# Fitting an antibody to a lysine-rich loop

How does a protein grip a surface made of long, flexible, positively charged side chains? Lysine and arginine offer charged tips to pair with and hydrocarbon stems to lean against, while the loops that carry them expose backbone for hydrogen bonding. Burying any of these polar groups without a partner is costly. That is the problem posed by our target, a bacterial tRNA-binding domain-containing protein.

Target sequence: MTTITYEEFERVNLRSGTIVKVEEFPRAKKPAFKVWADFGPEIGVLQTSAQVTVHYTPQFLIGRQIVGCVNLGEKNIAGFTSQFLLVGFADESGAICLITVDPKVPNGQKMH

Starting antibody Fv: VH: EVQLVESGGGLVQPGGSLRLSCAASEFILSDYFMSWVRQAPGKGLEWVSVIARDGDTDYADSVKGRFTISRDNSKNTLYLQMNSLRAEDTGVYYCARFGGRGQAYWGQGTLVTVSS VL: DIQMTQSPSSLSASVGDRVTITCQASQDIFIELNWYQQKPGKAPKLLIFDASRLQTGVPSRFSASGSGTDFTFTISSLQPEDIATYYCHQDLDTSDTFGQGTRLEIK

In silico complex, binder last:
């Protein structure tokens, strides 16, 4: 197992955020929602395409605190620009289960 | 389990027509992008056509103007209408659903032979 | 259209050998790349998705890596049942383009 330094770990910019808007994304080839999350006053609201349609509805997603990686650069998916990676784990069926923070924290907190 | 079953292949003369069908089970076909992929004998996989969730379609240049992808949502069935067939269209035709997160489903294929 | 250039086109190796196949995309596809195995008379079988993730039930001797335009597929110790043709496949856009395939044989 290859080890990393603490500096290497810190280069991955993982932040707490809250989902503020969700839309259907029928043009996405892989089933996905358009998701907007508030990462606090320094980062702001960022958008992404997220393949979280199996376990979640837009109603369940809005207001949820999540973790996002904000420094992977921008990617365009079917004409929609993704600005962060909404992180989670795959369950036994391969469906994404989101990470949340309990108890809640301010948006924009860096994971350490 | 998700299943895709192709039918309608056979022997046809050059210039002829054939309609392929793909019956889908265990999912709603219109919730996904659906594709046709073909393979000539001893050759690689070649994408043929796609239909998006909203019904928009696209085609490989080699078949554009001759092939038409469509679906009947009431029958949960995908179609490929093949007109003006040529010898180079000979091959096994697969319908496929390419999804994220390790979900890729293929039928077993149906053979189309275009020969005099 | 996104073009996928796969190499080599054919490969002969001995049981136990490490086998490497590469695939290059004509434009940045991030990690939207899959690897398929196809045996004669059968539909392709998904082995690896999202550039590096192993499909359920696929042996751990299969692995892959890459992002952007350059991708690598590896069999760490070739087994007789691995005789097949292997394809890379991009699924970023609406056209499902495949590499030309690599036919793998045992010496």
């Amino acid at each position: 197992m290859t080890t990393i330094t603490y500096e290497e770990f810190e280069r991955v910019n993982l932040r707490s955020g809250t989902i503020v808007k969700v839309e259907e994304f029928p043009r996405a080839k892989k089933p996905a929602f358009k998701v907007w999350a508030d990462f606090g006053p320094e980062i702001g609201v960022l958008q992404t395409s997220a393949q979280v349609t199996v376990h979640y509805t837009p109603q369940f997603l809005i207001g949820r605190q999540i973790v996002g990686c904000v420094n992977l650069g921008e990617k365009n998916i079917a004409g929609f620009t993704s600005q962060f990676l909404l992180v989670g784990f795959a369950d036994e069926s391969g469906a994404i289960c989101l990470i949340t923070v309990d108890p809640k924290v301010p948006n924009g907190q860096k994971m350490h | 389990e998700v299943q895709l079953v192709e039918s309608g292949g056979g022997l046809v003369q050059p210039g002829g027509s054939l309609r392929l069908s793909c019956a889908a089970s265990e999912f709603i076909l219109s919730d996904y992008f659906m594709s046709w992929v073909r393979q000539a004998p001893g050759k690689g996989l070649e994408w043929v056509s796609v239909i998006a969730r909203d019904g928009d379609t696209d085609y490989a240049d080699s078949v554009k103007g001759r092939f038409t992808i469509s679906r009947d949502n009431s029958k949960n069935t995908l179609y490929l209408q093949m007109n003006s067939l040529r010898a180079e269209d000979t091959g096994v035709y697969y319908c496929a659903r390419f999804g994220g997160r390790g979900q890729a489903y293929w039928g077993q294929g149906t053979l189309v032979t275009v020969s005099s | 259209d996104i073009q996928m250039t796969q190499s080599p086109s054919s490969l002969s190796a001995s049981v136990g050998d490490r086998v490497t196949i590469t695939c290059q995309a004509s434009q940045d596809i991030f990690i939207e790349l899959n690897w398929y195995q196809q045996k004669p008379g059968k539909a392709p079988k998904l082995l690896i998705f999202d550039a590096s993730r192993l499909q359920t039930g696929v042996p751990s001797r299969f692995s892959a890596s890459g992002s952007g335009t350059d991708f690598t597929f590896t069999i760490s110790s070739l087994q007789p049942e691995d005789i097949a043709t292997y394809y890379c496949h991009q699924d970023l856009d609406t056209s499902d383009t495949f590499g030309q395939g690599t036919r793998l044989e045992i010496k």

H: and L: mark the antibody's heavy and light chains, and residues without a prefix belong to the target. Numbering is sequential along each chain. Every structure and outcome here is a computational prediction, and none comes from an assay.

The site centres on the loop from F25 to P31, which carries R27, K29 and K30. The stretch around K75 and the region around G94 complete it. We begin with the starting antibody as the best design so far.

## H:Y32N, H:F33L and L:L92M

Problem: Real talk, is this trio bad news for predicted binding?

Solution: Yes, predicted binding suffers. In CDR-H1, H:Y32 rests against P31 and H:F33 lies along R27, A28 and K29, while L:L92 in CDR-L3 only grazes I77. The mutant has no reliable pose, so its contacts cannot be read. Losing both flat rings plausibly removes support for the target loop.

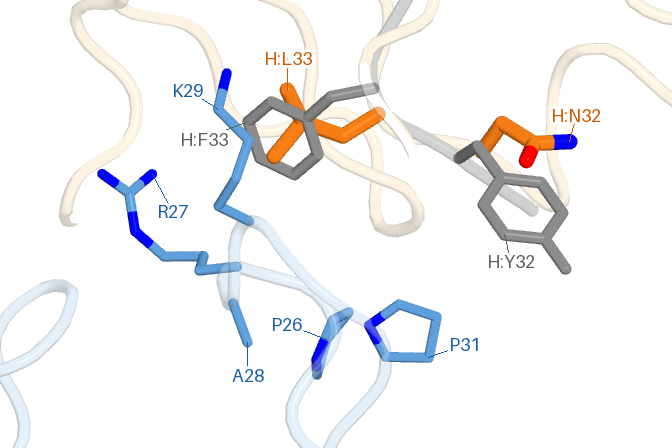
H:F33L and H:Y32N beside P26 to K29 and P31, with old side chains gray, new ones orange and target residues blue. Dashes in these pictures mark polar contacts in a single prediction; some don't hold up in repeat predictions, and the text doesn't count them.

## H:I28T and L:F30D

Problem: What's the verdict on H:I28T with L:F30D?

Solution: Neutral, with predicted binding about unchanged. H:28 in CDR-H1 makes no lasting contact either way. In CDR-L1, the ring lying against K75 gives way to an aspartate that pairs with its charge, and L:E32 gains packing against K30. One way of holding a lysine seems to replace another, and we keep the starting design.

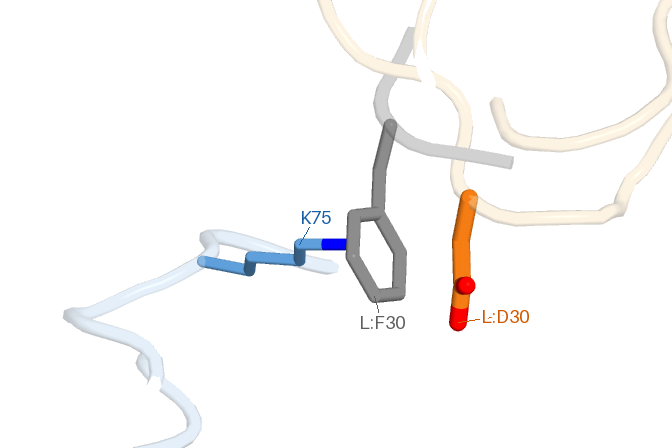
L:F30D next to K75.

## H:F33D and H:F98D

Problem: Is this mutant predicted to be the better binder?

Solution: No, it is predicted to be far worse, and it cannot be placed with confidence. H:F33 loses its ring, as does H:F98, which brushes K29 from CDR-H3. Acids look attractive near a basic loop, but aspartate probably cannot replace a broad face against backbone and side-chain stems.

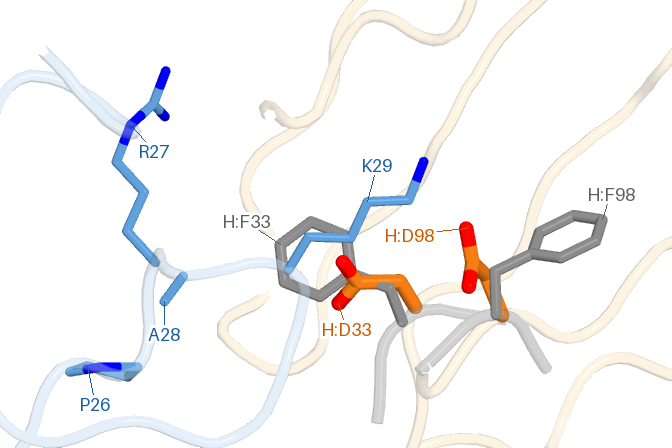
H:F33D and H:F98D beside P26 to K29.

## H:F33T, H:R53D and H:D54Y

Problem: Do these substitutions undermine what the best design so far does in the model?

Solution: Yes, severely. In CDR-H2, H:R53 hydrogen-bonds to the backbone of P26, A28 and K29, and H:D54 forms a salt bridge with R27. Aspartate cannot donate those bonds and tyrosine lacks the charge. With the H:F33 ring also gone, no dependable pose emerges, and the blame cannot be divided.

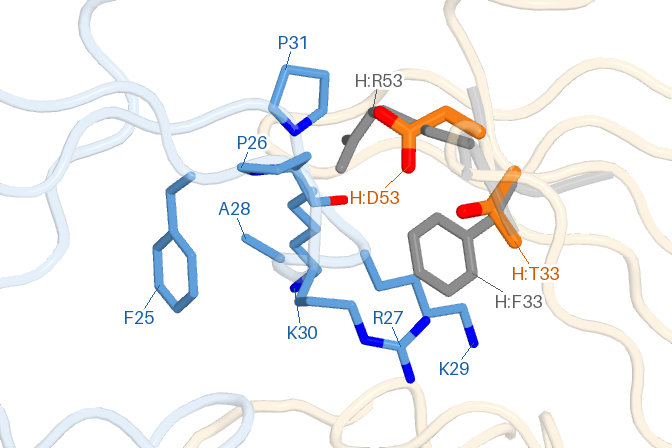
H:R53D and H:F33T beside F25 to P31, with the mutant laid onto the earlier design's pose.

## H:G99S and L:D91A

Problem: Can you tell me whether this pair damages the modelled interface?

Solution: Yes, predicted binding falls sharply, and the pose becomes uncertain. L:D91 in CDR-L3 both touches K30 and pairs with its charge, which alanine cannot neutralise. H:G99 in CDR-H3 just reaches the same lysine, so serine there might add crowding.

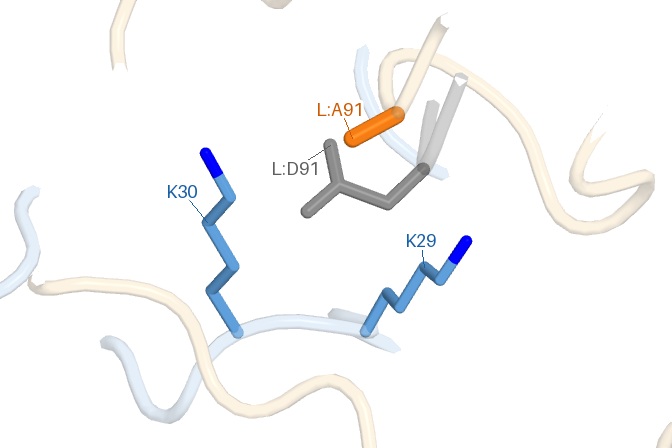
L:D91A near K29 and K30.

## L:S95N and L:D96I

Problem: Is complex formation predicted to be favoured or disfavoured by these substitutions?

Solution: Strongly disfavoured, with no trustworthy pose. In CDR-L3, L:S95 skims K29 while L:D96 forms a salt bridge with it. Isoleucine would offer that charged tip only hydrocarbon, a likely cost, though asparagine may contribute too.

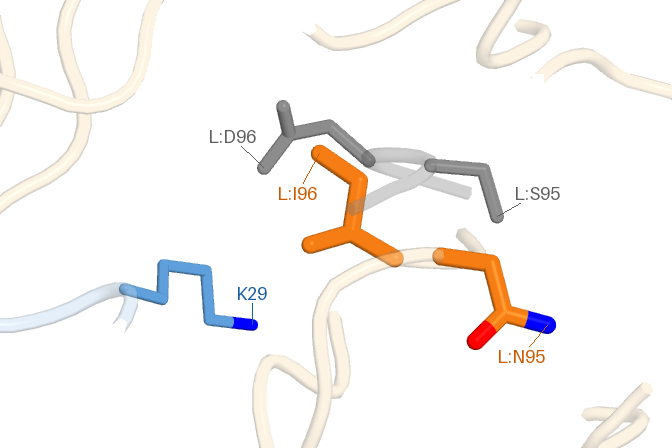
L:D96I and L:S95N around K29.

## H:F98D, H:Q103A and L:D91Y

Problem: Should we expect bad news for binding from these three?

Solution: Yes, predicted binding suffers. H:F98 and H:Q103 in CDR-H3 lightly touch K29 and S93, respectively. The clearer chemical loss is the L:D91 salt bridge to K30, which tyrosine cannot supply. Without a reliable pose, contacts cannot explain why this drop is milder than in the L:D91A mutant.

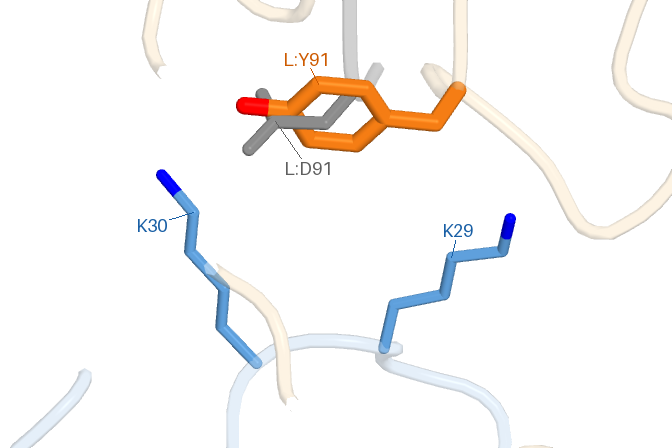
L:D91Y near K29 and K30.

## H:F33V and L:L33F

Problem: What's the verdict on H:F33V with L:L33F?

Solution: Unfavourable, with weaker predicted binding and an unsettled pose. Valine is hydrophobic but probably too short to span R27 to K29 as H:F33 does. L:L33 in CDR-L1 has no regular target contact, so a ring there may act indirectly.

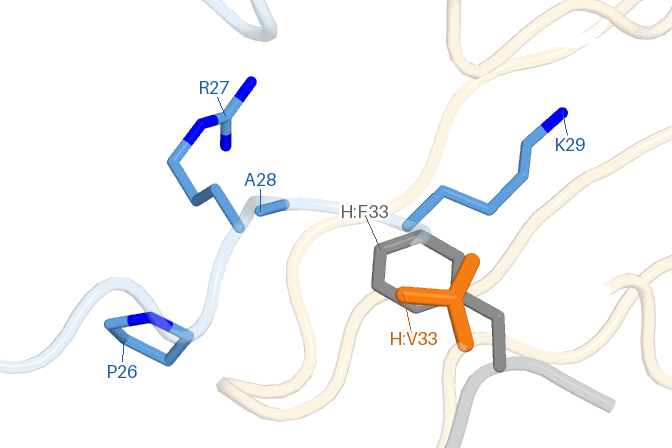
H:F33V beside P26 to K29.

## H:R53I and H:D54S

Problem: Is this mutant predicted to bind better?

Solution: No, far worse, and no convincing pose appears. Isoleucine cannot make the H:R53 hydrogen bonds to the loop backbone, and serine cannot form a salt bridge with R27. H:F33 is intact here, which suggests that the CDR-H2 pair matters in its own right.

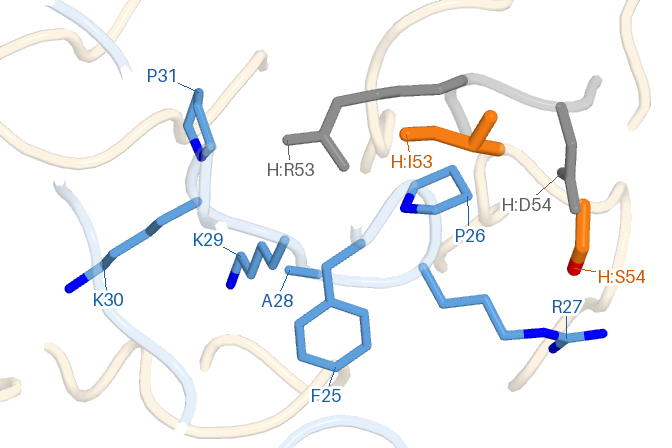
H:R53I and H:D54S beside F25 to P31.

## H:D54E and L:F30L

Problem: Does this pair undermine the predicted binding of the best design so far?

Solution: No, it keeps pace. The longer acid at H:54 still pairs with R27, while leucine at L:30 loses the ring's contact with K75. H:R101 gains a hydrogen bond to the G94 backbone and L:E32 settles against K30, perhaps compensating. Neither substitution is carried forward.

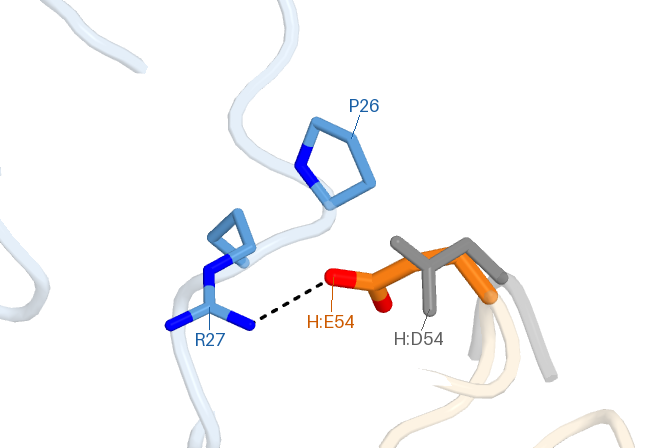
H:D54E near P26 and R27.

## H:F33L and L:T94A

Problem: Would you say these substitutions damage the modelled interface?

Solution: Yes, binding likely suffers, and the placement is unreliable. L:T94 in CDR-L3 has only a glancing contact with K29. Suspicion therefore falls on H:33, where leucine keeps the hydrophobicity but loses the flat face along R27 to K29, although this mutant does not isolate it.

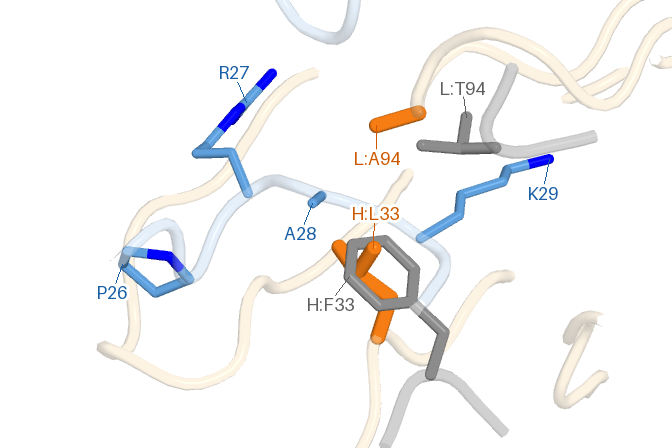
H:F33L and L:T94A with P26 to K29.

## H:F33L, H:D54Q and L:D28S

Problem: Does the prediction favour or disfavour complex formation with these changes?

Solution: It strongly disfavours it and offers no firm pose. Besides losing the ring, the antibody gives up the acid facing R27 and the CDR-L1 acid, L:D28, that pairs with K75. The drop exceeds that of the earlier H:F33L mutants, perhaps because packing and charge pairing go together.

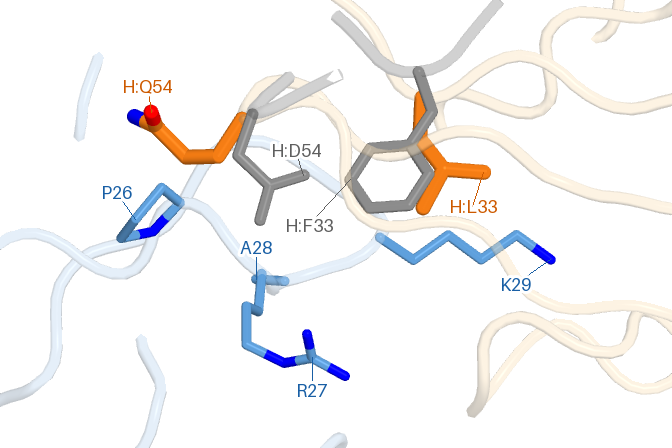
H:F33L and H:D54Q beside P26 to K29.

## H:Y32I and H:R101Y

Problem: Honestly, is this pair bad news for predicted binding?

Solution: No, it's neutral news. Isoleucine at H:32 loses touch with P31. In CDR-H3, where arginine rests on G94, tyrosine contacts V54, G94 and A95 and hydrogen-bonds to the Q51 backbone. H:F98 closes onto K29, but the salt bridge between H:D54 and R27 disappears. Gains and losses seem to cancel, so the starting design stays.

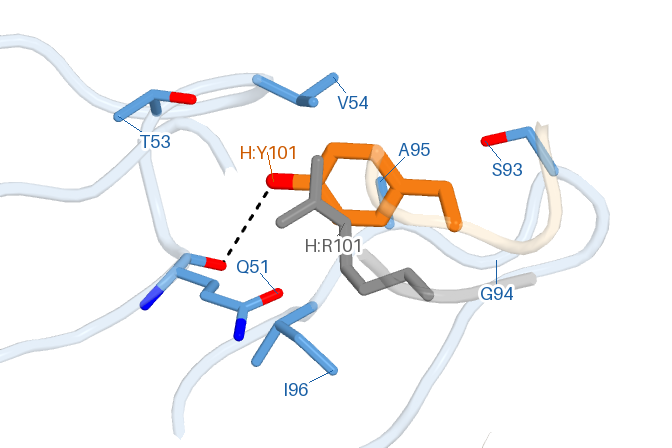
H:R101Y among Q51, V54, G94, A95 and their neighbours.

## H:F33L, H:R53S and H:D54Y

Problem: What's the verdict on this combination?

Solution: Very unfavourable, with much weaker predicted binding and no credible pose. Serine can donate a hydrogen bond, but probably lacks the reach of H:R53 across the loop backbone. The ring along R27 to K29 and the acid facing R27 vanish at the same time.

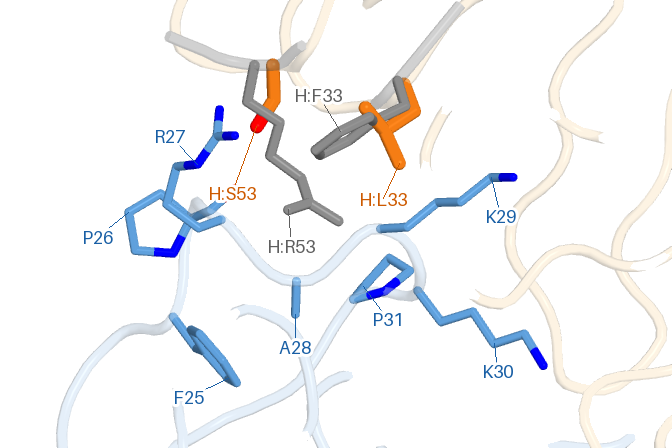
H:F33L and H:R53S beside F25 to P31, with the mutant laid onto the earlier design's pose.

## H:R53E and L:D93K

Problem: Is this mutant predicted to be the stronger binder?

Solution: No, it is predicted to be far weaker, and its position is unresolved. Glutamate at H:53 would face backbone carbonyls with no hydrogen to donate. L:D93 in CDR-L3 bonds to K29 through its own backbone, which lysine could still do, but a positive charge there may repel the loop.

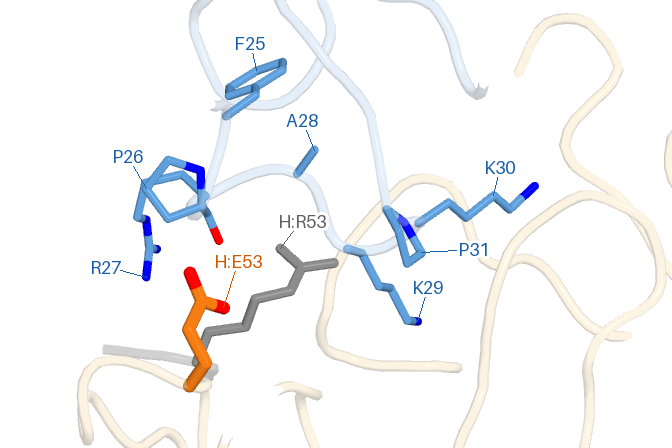
H:R53E beside F25 to P31, with the mutant laid onto the earlier design's pose.

## H:R101S and L:D93P

Problem: Do these substitutions undermine the predicted hold of the best design so far?

Solution: Yes, badly, leaving no secure pose. Serine has little of the reach that brings H:R101 against G94. Proline lacks an amide hydrogen and restricts the backbone, so it may disrupt the bond between L:93 and K29. Either change could be responsible.

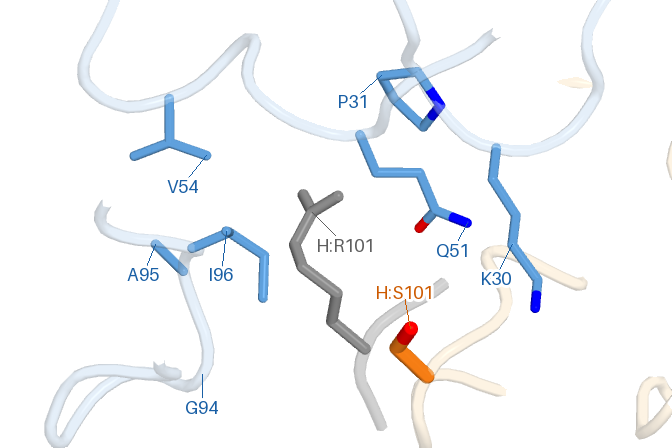
H:R101S near Q51, V54 and G94 to I96.

## L:D28E and L:F30Y

Problem: Can you tell me whether this pair harms the modelled interface?

Solution: No, predicted binding benefits greatly. Tyrosine at L:30 keeps a ring against K75 and adds a hydrogen bond to the N76 backbone. Glutamate at L:28 loses the salt bridge to K75, while H:R101 gains contact with Q51. The new hydroxyl is an appealing explanation, since it anchors the ring without sacrificing packing, but neither substitution is tested alone. Both carry forward into the new best design so far.

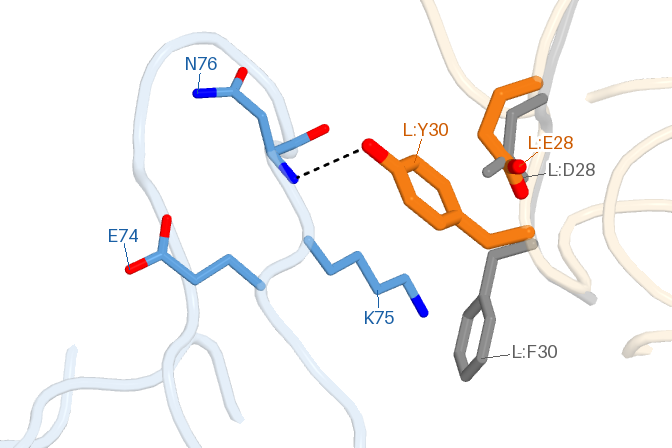
L:F30Y and L:D28E beside E74, K75 and N76.

## H:F33W, H:F98S and L:S95R

Problem: Is complex formation predicted to be favoured or disfavoured by adding these three?

Solution: Favoured. Tryptophan at H:33 preserves the packing along R27 to K29 and adds hydrogen bonding to the backbone of P26 and A28, as its indole NH allows. Serine at H:98 sits against K29, which phenylalanine only brushes, and L:E32 gains contact with I77.

There are losses too. L:95 has a backbone hydrogen bond to K29 in the best design so far, but as arginine it makes no lasting contact. H:R53 loses its bond to K29, H:R101 leaves Q51, and L:D91 no longer lies against K30, though their salt bridge survives. The indole plausibly helps, but the gain belongs to the trio, and all three carry forward.

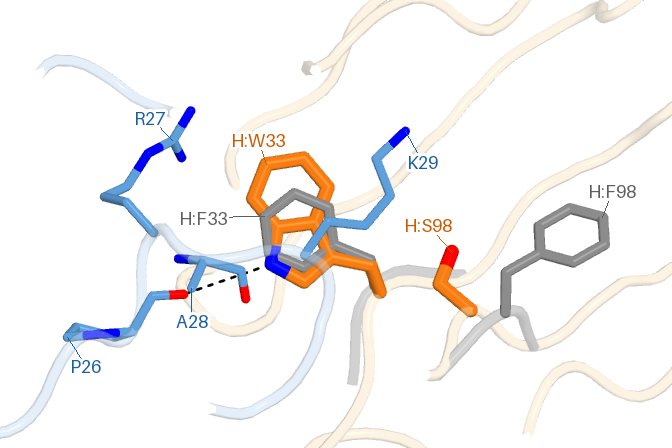
H:F33W and H:F98S beside P26 to K29.

## What this target wants

The best design overall combines H:F33W, H:F98S, L:D28E, L:F30Y and L:S95R. It has a confidently modelled interface and is predicted to bind far better than the start.

Final sequence: VH: EVQLVESGGGLVQPGGSLRLSCAASEFILSDYWMSWVRQAPGKGLEWVSVIARDGDTDYADSVKGRFTISRDNSKNTLYLQMNSLRAEDTGVYYCARSGGRGQAYWGQGTLVTVSS VL: DIQMTQSPSSLSASVGDRVTITCQASQEIYIELNWYQQKPGKAPKLLIFDASRLQTGVPSRFSASGSGTDFTFTISSLQPEDIATYYCHQDLDTRDTFGQGTRLEIK

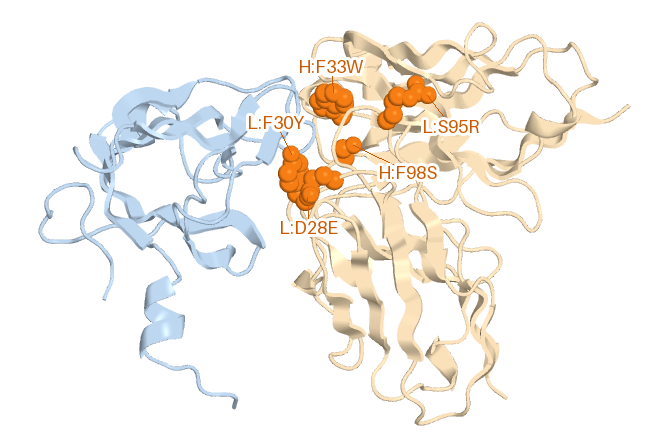
The whole final complex, with the target pale blue, the antibody pale orange and side chains that differ from the start as orange spheres.

The predictions favour a large aromatic at H:33, with tryptophan both covering R27 to K29 and bonding to the loop backbone. Beside it they favour arginine at H:53, a long donor that reaches the backbone of F25, P26 and A28 in the final model.

They also favour acids at the charged tips: H:D54 and H:D56 for R27, L:D96 for K29, L:D91 for K30, and L:E32 for K30 and K75. L:D93 adds a backbone bond to K29, with small H:S98 alongside that lysine.

At the edges, the favoured arrangement has tyrosine at L:30 meeting K75 and N76, leucine at L:92 against I77, and a long side chain at H:101 reaching G94. H:Y32 and the salt bridge from L:28 appear dispensable.

Since substitutions always come in groups, the cautions are inferences. The predictions argue against shrinking H:33, replacing H:R53, removing the acid at H:54, L:91 or L:96, and putting proline or lysine at L:93. Extra negative charge alone brings no predicted gain. What they favour is acids placed at the basic tips, with rings and hydrogen-bond donors along the backbone.